# Designing a minibinder against ArsN2

The target was the arsenic resistance N-acetyltransferase ArsN2 from Xanthomonas.

Target sequence: MDVVISLAQFDPQTEELLQSSGLPTSDLIAGHASRQFLAARRGGLLGTVAVEFHGEHGVLRSLCVAEGHRGDGLGRRLVREAERLAVQREVLALYLLTTTAQDVFAAMGYVQCDRGQVPPLVGASSQFERLCPSSAVCMSKRL

Starting binder sequence: NEDELDSEEAQRLALSFMQFFDLGDEEDYREFLRLFKKRSGKTFKSRRAAYRELRRVERRFRR

Modelled complex:
């Protein structure tokens, strides 16, 4: 009955959810040892988020809540669980790029940062190098 | 109807915010309203009216 958020693998359901929301999936298909998905489920998939691990830094990406399941706070829950996972893996700061949710991430404790001044491995990630538009705002949070 | 969002810009912003807030929770709804009004200049007269309009907009963008 309750929505459960747990570790997940990138799978066809996750790919479909991300594509239907216009989020990049091209670099997700091959898998990646330093990327971990979380899924929100109540039987079926309701939402997802991923953390890419780069030593003591992480990239939060692929945050999405399925249509019809919005308005229930799942996006905030997914972010908080991703932060909890990152802390467990000894990550000291999370980075993300956003075009529309700056104010929401600010309310969750993220601060705008210079996209060109992120740690080198974060800057070399596919999100930061090519997948997100140049208009996306970089935000970070020390955990 | 004064609770209907009349621009595509406001509609897309509201949908983007919906995934973060529990609109059935009073505290979350107030924060959603504050942020949405700050960004769009728009608001809703009640939680019920907001919920109805946002569901209508969400269904429209899936067609």

All structures and binding effects here were computed, not measured, and may be mistaken.

1. As a variant of the starting design, the candidate with Q19A, D22L and E58L was predicted to be a far weaker binder. The binder's Gln19 had hydrogen-bonded to the backbone of target Val65, Asp22 had lain against target Asp72, and Glu58 had formed a salt bridge with target Arg70. The candidate found no reliable placement, so its contacts could not be assessed.

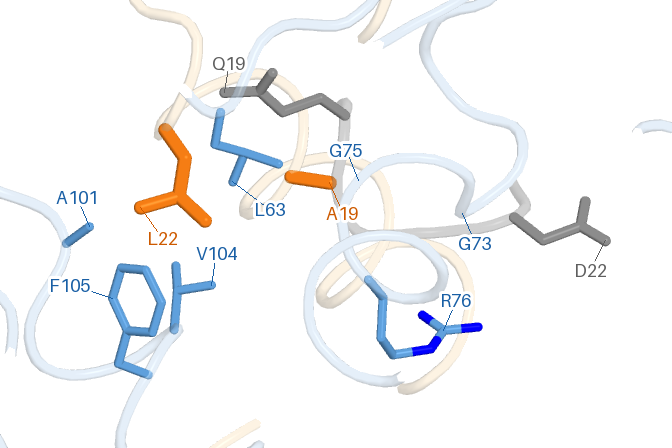
Q19A and D22L near target Leu63, Gly75 and Arg76, with old side chains gray, new ones orange and target residues blue. These views use one predicted model apiece and draw its polar contacts as dashes; some don't hold up in repeat predictions, and the text doesn't count them.

2. Predicted affinity following Q19T, F20L and L35Y turned out lower. In the binder's first helix, Thr19 lacked the hydrogen bond to target Val65, and Leu20 filled less of the largely hydrophobic pocket occupied by Phe20, losing target Leu63, Arg76, Ala101 and Met108. Binder Tyr35 exchanged target Val104 for Ala107. No edit could be blamed individually.

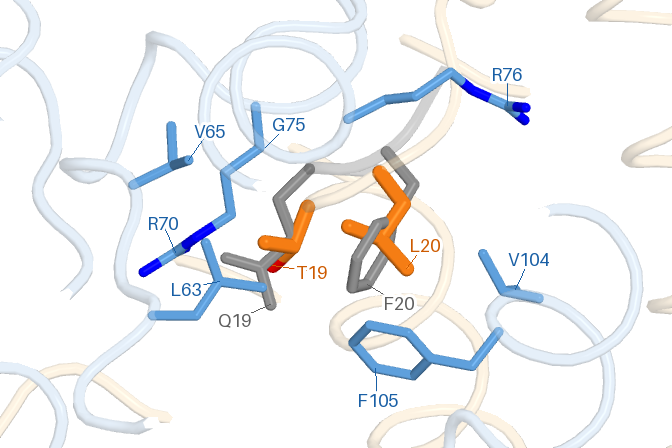
F20L and Q19T with target Leu63, Val65, Val104 and Phe105.

3. Once F17L was introduced, the binder became tighter in the prediction, and this candidate became the running best. Phe17, in the first helix, had rested on target Val104, whereas Leu17 only grazed Val104 and Thr100. Elsewhere, binder Ser16, Arg39 and Glu58 gained packing against target Thr100, Gln102 and Arg70, respectively, although Phe20 lost target Met108. The smaller side chain may have let its neighbors settle closer.

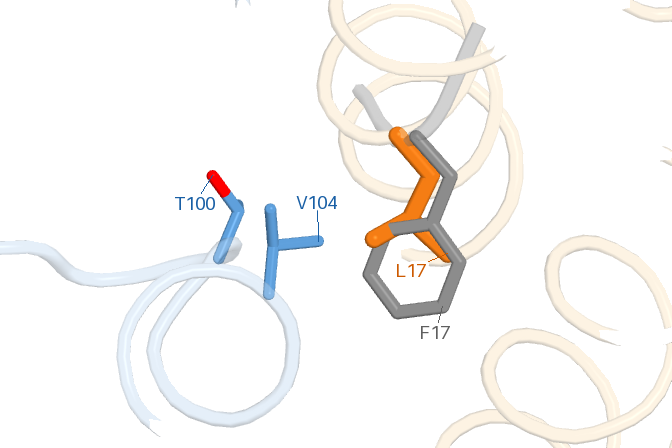
F17L with target Thr100 and Val104.

4. As a variant of the running best, Y51R was a weaker binder in the model. Tyr51, in the third helix, had only brushed target Gly71, and arginine made no lasting contact. The cost may have been indirect, since binder Arg55 lost its hydrogen bond to the backbone of target Arg70 and binder Arg39 left target Gln102.

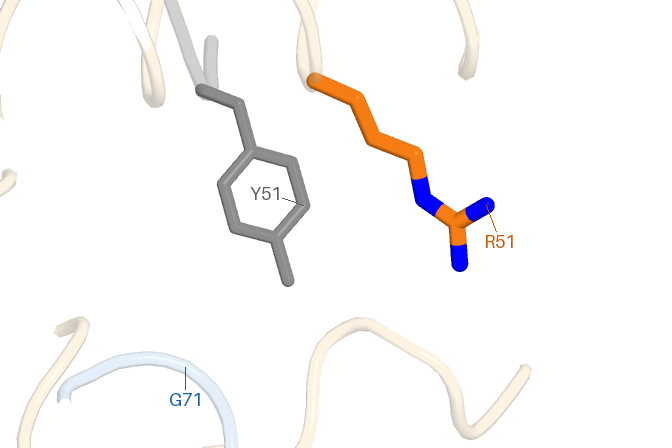
Y51R with target Gly71.

5. Computed affinity following L13A turned out lower. The binder's Leu13 had packed against target Thr100, which alanine was apparently too short to reach. Binder Arg39 gained a hydrogen bond to that threonine's backbone, but gave up its contact with target Gln102 and its salt bridge to Asp103.

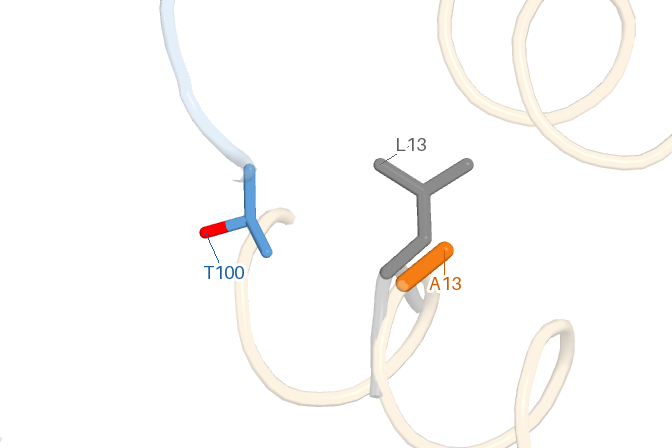
L13A with target Thr100.

6. Once A14F, A50V and Y51R were introduced together, the binder was predicted to bind more tightly, and all three edits passed into the running best. None of the new side chains held a contact with the target. Binder Leu54 gained packing on target Arg70, while Lys38 and Arg55 lost contacts, so the interface offered little explanation. Because Y51R alone had been unfavorable, the gain presumably depended on one or both accompanying edits, perhaps through packing within the binder.

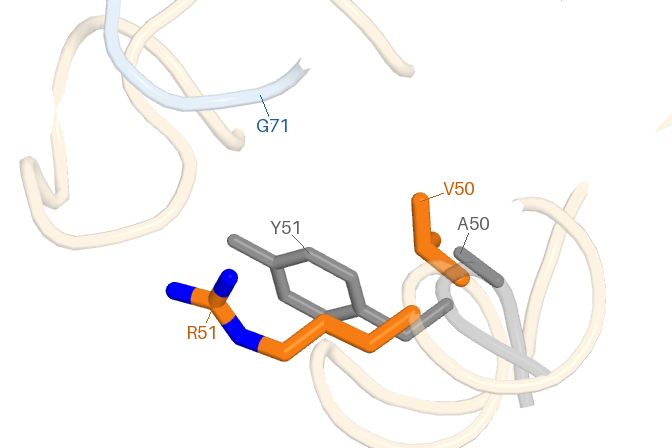
Y51R and A50V with target Gly71.

7. The variant of the running best carrying L13F, S16N and E58R was modelled as a far weaker binder. Binder Phe13 and Asn16 only skimmed target Thr100, and the hydrogen bond from Ser16 was gone. Arg58, in the third helix, still touched target Glu67 but lacked the glutamate's hydrogen bond to the Gly68 backbone and its salt bridge to Arg70. Binder Arg62 also lost its pairing with Glu67. Reversing a charge beside Arg70 was a plausible, though not isolated, cause.

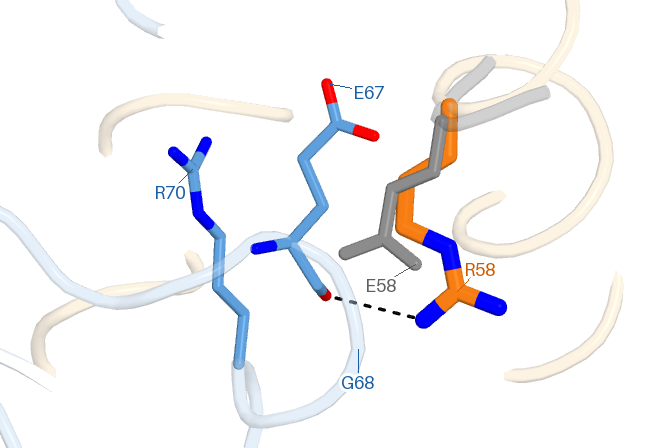
E58R with target Glu67, Gly68 and Arg70.

8. Predicted affinity following F21I was essentially unchanged, and the edit was not kept. In the loop after the binder's first helix, isoleucine lost the phenylalanine's contact with target Val104 but preserved the backbone hydrogen bonds to target Asp72 and Gly73. The main chain seemed to matter more here than the aromatic ring.

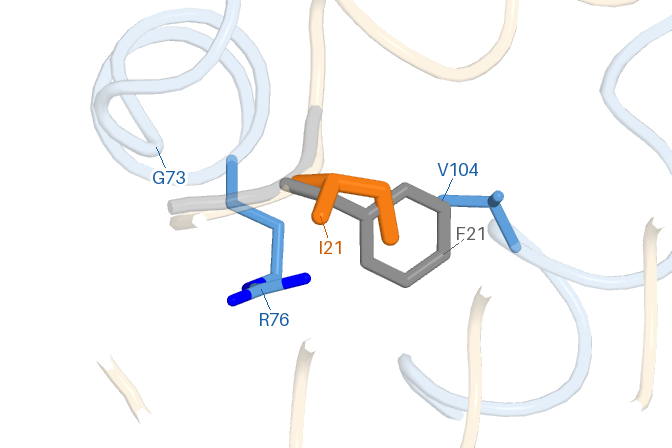
F21I with target Gly73, Arg76 and Val104.

9. Once E58L was introduced alone, the binder became far weaker in the prediction. No dependable bound arrangement emerged. Leucine could neither pair with target Arg70 nor accept a hydrogen bond from the backbone of target Gly68, which suggested that the binder's Glu58 was an anchor despite lying near the like-charged target Glu67. This edit might also have sufficed to undo the first candidate.

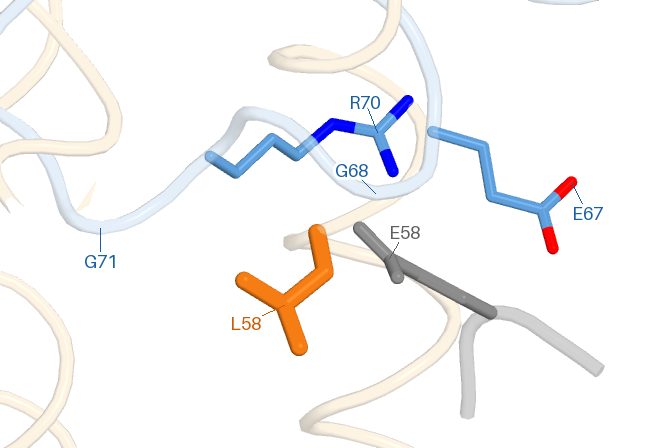
E58L, laid onto the earlier design's pose, with target Glu67, Gly68 and Arg70.

10. As a variant of the running best, the candidate with M18A, L54Y and R55D was computed to bind far more weakly. Binder Tyr54 added a hydrogen bond to the backbone of target Arg70, but Ala18 lost its packing on that residue and Asp55 lost target Gly68. The salt bridges from binder Glu58 and Arg62 to target Arg70 and Glu67 also disappeared. Together, the edits appeared to disturb the charge network on this target loop.

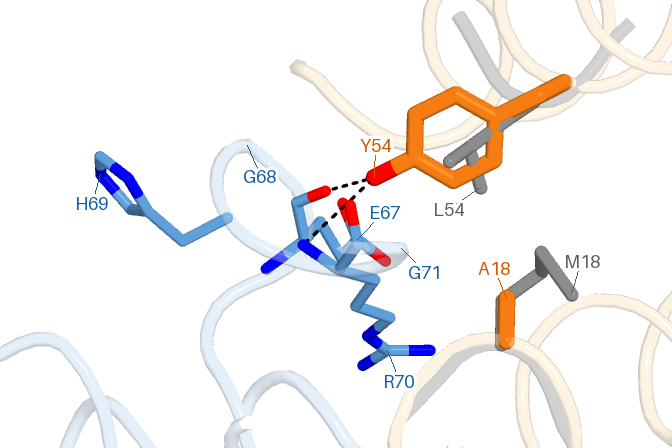
L54Y and M18A with target Glu67, Gly68, Arg70 and Gly71.

11. Modelled affinity following L13S, L15Y and Q19L turned out lower. Binder Leu19 packed more widely than glutamine, reaching target Leu63, Arg70 and Gly75, but its side chain could not hydrogen-bond to Val65. Binder Tyr15 stayed on Arg70 and added a backbone hydrogen bond, while Ser13 and the unedited Ser16 both lost target Thr100. The added contacts apparently did not repay these losses.

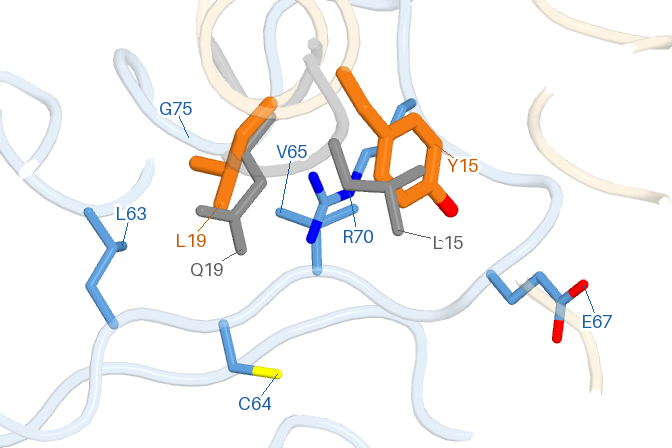
Q19L and L15Y with target Leu63, Val65, Arg70 and Gly75.

12. Once M18L was introduced, the binder was predicted to be neither tighter nor weaker, and methionine was retained. Leucine, late in the first helix, no longer packed against target Arg70, yet the backbone hydrogen bond to target Gly71 survived. The methionine's side-chain contact therefore seemed dispensable.

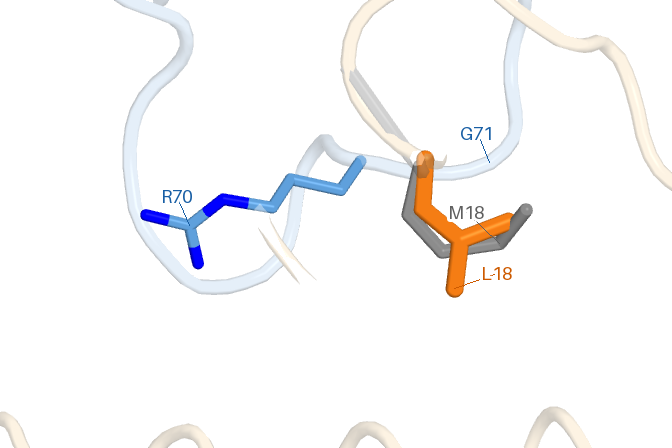
M18L with target Arg70 and Gly71.

13. As a variant of the running best, F21E was expected to be a weaker binder. Glutamate kept the binder loop's backbone hydrogen bonds and traded packing on target Val104 for a salt bridge with target Arg76. Isoleucine had lost the same packing harmlessly, so the charge was the likelier problem, perhaps because it was costly to desolvate or lay near target Asp72.

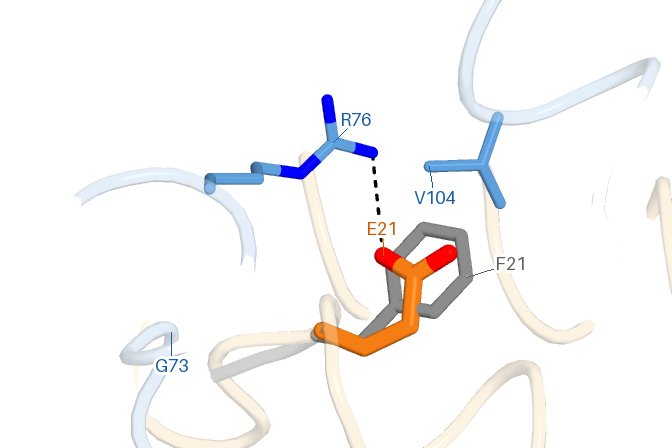
F21E with target Gly73, Arg76 and Val104.

14. Predicted affinity following L15D turned out lower. The binder's Leu15 had lain against target Arg70, whereas aspartate scarcely reached it and formed no salt bridge. Arginine's long side chain offers a surface for nonpolar packing, and at this position that seemed more useful than an opposite charge.

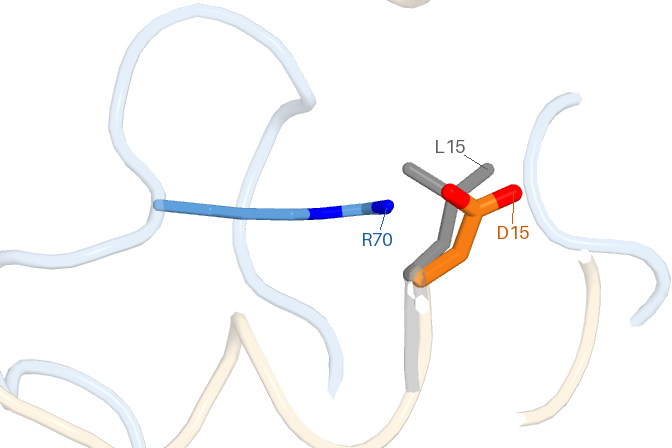
L15D with target Arg70.

15. Once L35R was introduced, the binder became far weaker in the model. Leu35, in the second helix, had packed against target Asp103, but arginine hardly met that residue. The binder shifted on the target, its Lys38 losing the salt bridge to Asp103 and its Met18 leaving target Arg70. Another positive charge near binder Lys38 and Arg39 may have disrupted a fit that leucine supported.

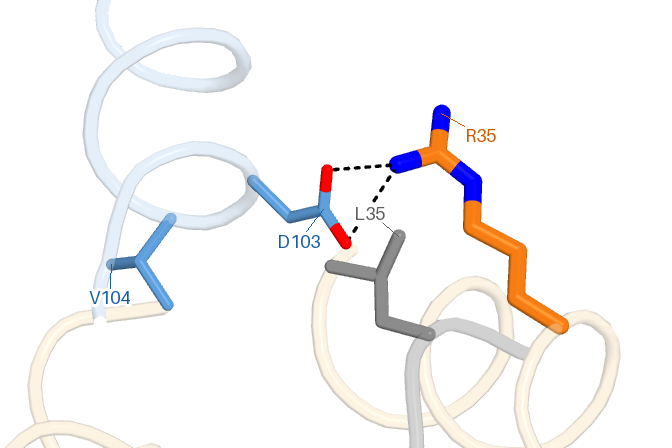
L35R with target Asp103 and Val104.

16. As a variant of the running best, F20Q was predicted to bind more weakly. Glutamine still touched target Leu63, Gly75 and Val104, but lost Arg76, Ala101 and Phe105. A new salt bridge between binder Arg51 and target Asp72 did not compensate. A smaller, polar side chain was probably a poor match for this hydrophobic pocket.

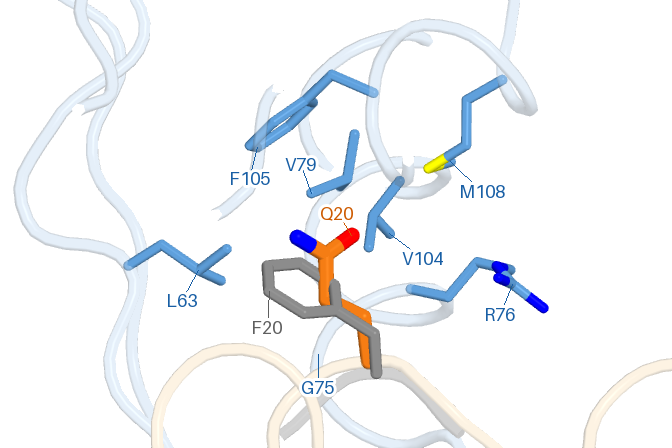
F20Q with target Leu63, Gly75, Arg76, Val104 and Phe105.

17. Computed affinity following D22F was about the same, and the running best stood. In the binder's loop, phenylalanine lay against target Asp72 as aspartate had, without the like charge. Removing that apparent repulsion brought no clear benefit, possibly because solvent already screened it.

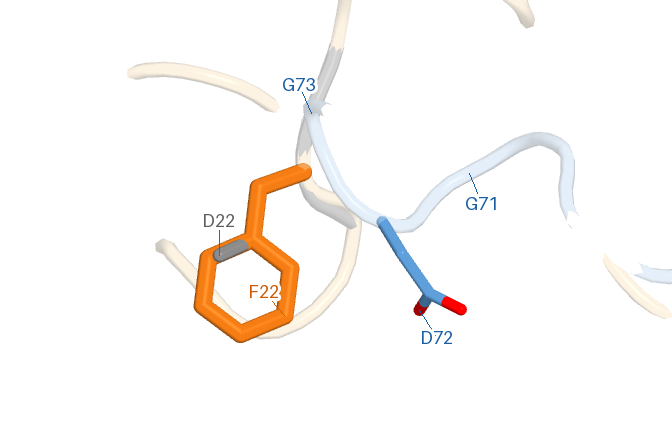
D22F with target Gly71, Asp72 and Gly73.

18. Once L17A, F20E and F21K were introduced, the binder became far weaker in the prediction. Binder Glu20 lost target Leu63, Ala101 and Phe105, Lys21 kept only its backbone hydrogen bonds, and Ala17 just grazed target Val104. Placing charges at this nonpolar patch was a likely cause, consistent with F20Q and F21E, although the edits' shares could not be separated.

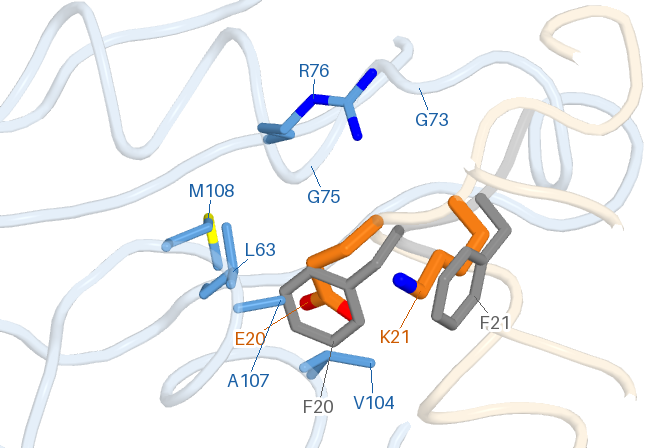
F20E and F21K with target Leu63, Arg76, Val104 and Met108.

The best design overall was the sixth candidate, which carried A14F, F17L, A50V and Y51R and was predicted to bind far better than the starting design, with a confidently modelled interface.

Final binder sequence: NEDELDSEEAQRLFLSLMQFFDLGDEEDYREFLRLFKKRSGKTFKSRRAVRRELRRVERRFRR

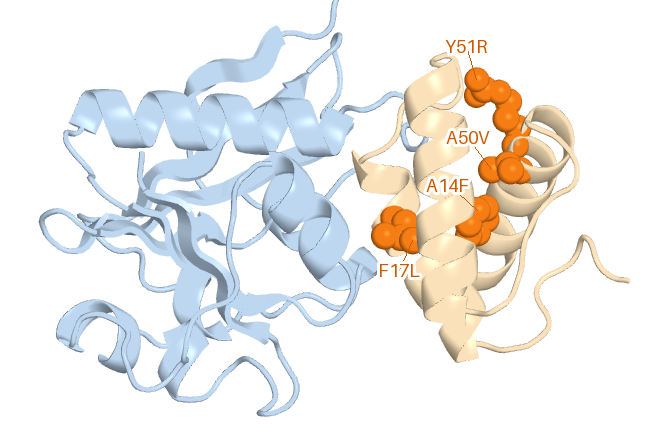
The final complex, with the target pale blue, the binder pale orange and the side chains that differ from the start as orange spheres.

The predictions favored a binder that filled the target's pocket around Leu63, Ala101, Val104 and Phe105 with a large hydrophobic side chain, Phe20, and met target Gly68 and Arg70 with an acidic one, Glu58. Between these sites, the main chain of binder residues 18, 19, 21 and 23 hydrogen-bonded to the target's glycine-rich stretch from Gly71 to Gly75. Leucines at binder positions 13, 15 and 35 supplied packing against target Thr100, Arg70 and Asp103, respectively, and leucine was preferred to phenylalanine at 17. The hydrogen bonds of binder Ser16 and Gln19 also appeared worth keeping, although these residues were edited only in combination.

Binder positions 18, 21 and 22 tolerated the hydrophobic replacements tried singly, without predicted gain. The predictions disfavored shortening Leu13, making position 20 polar, removing the acid at 58, and replacing the nonpolar side chains at 15, 21 or 35 with charged ones, even where an opposite charge on the target lay close by.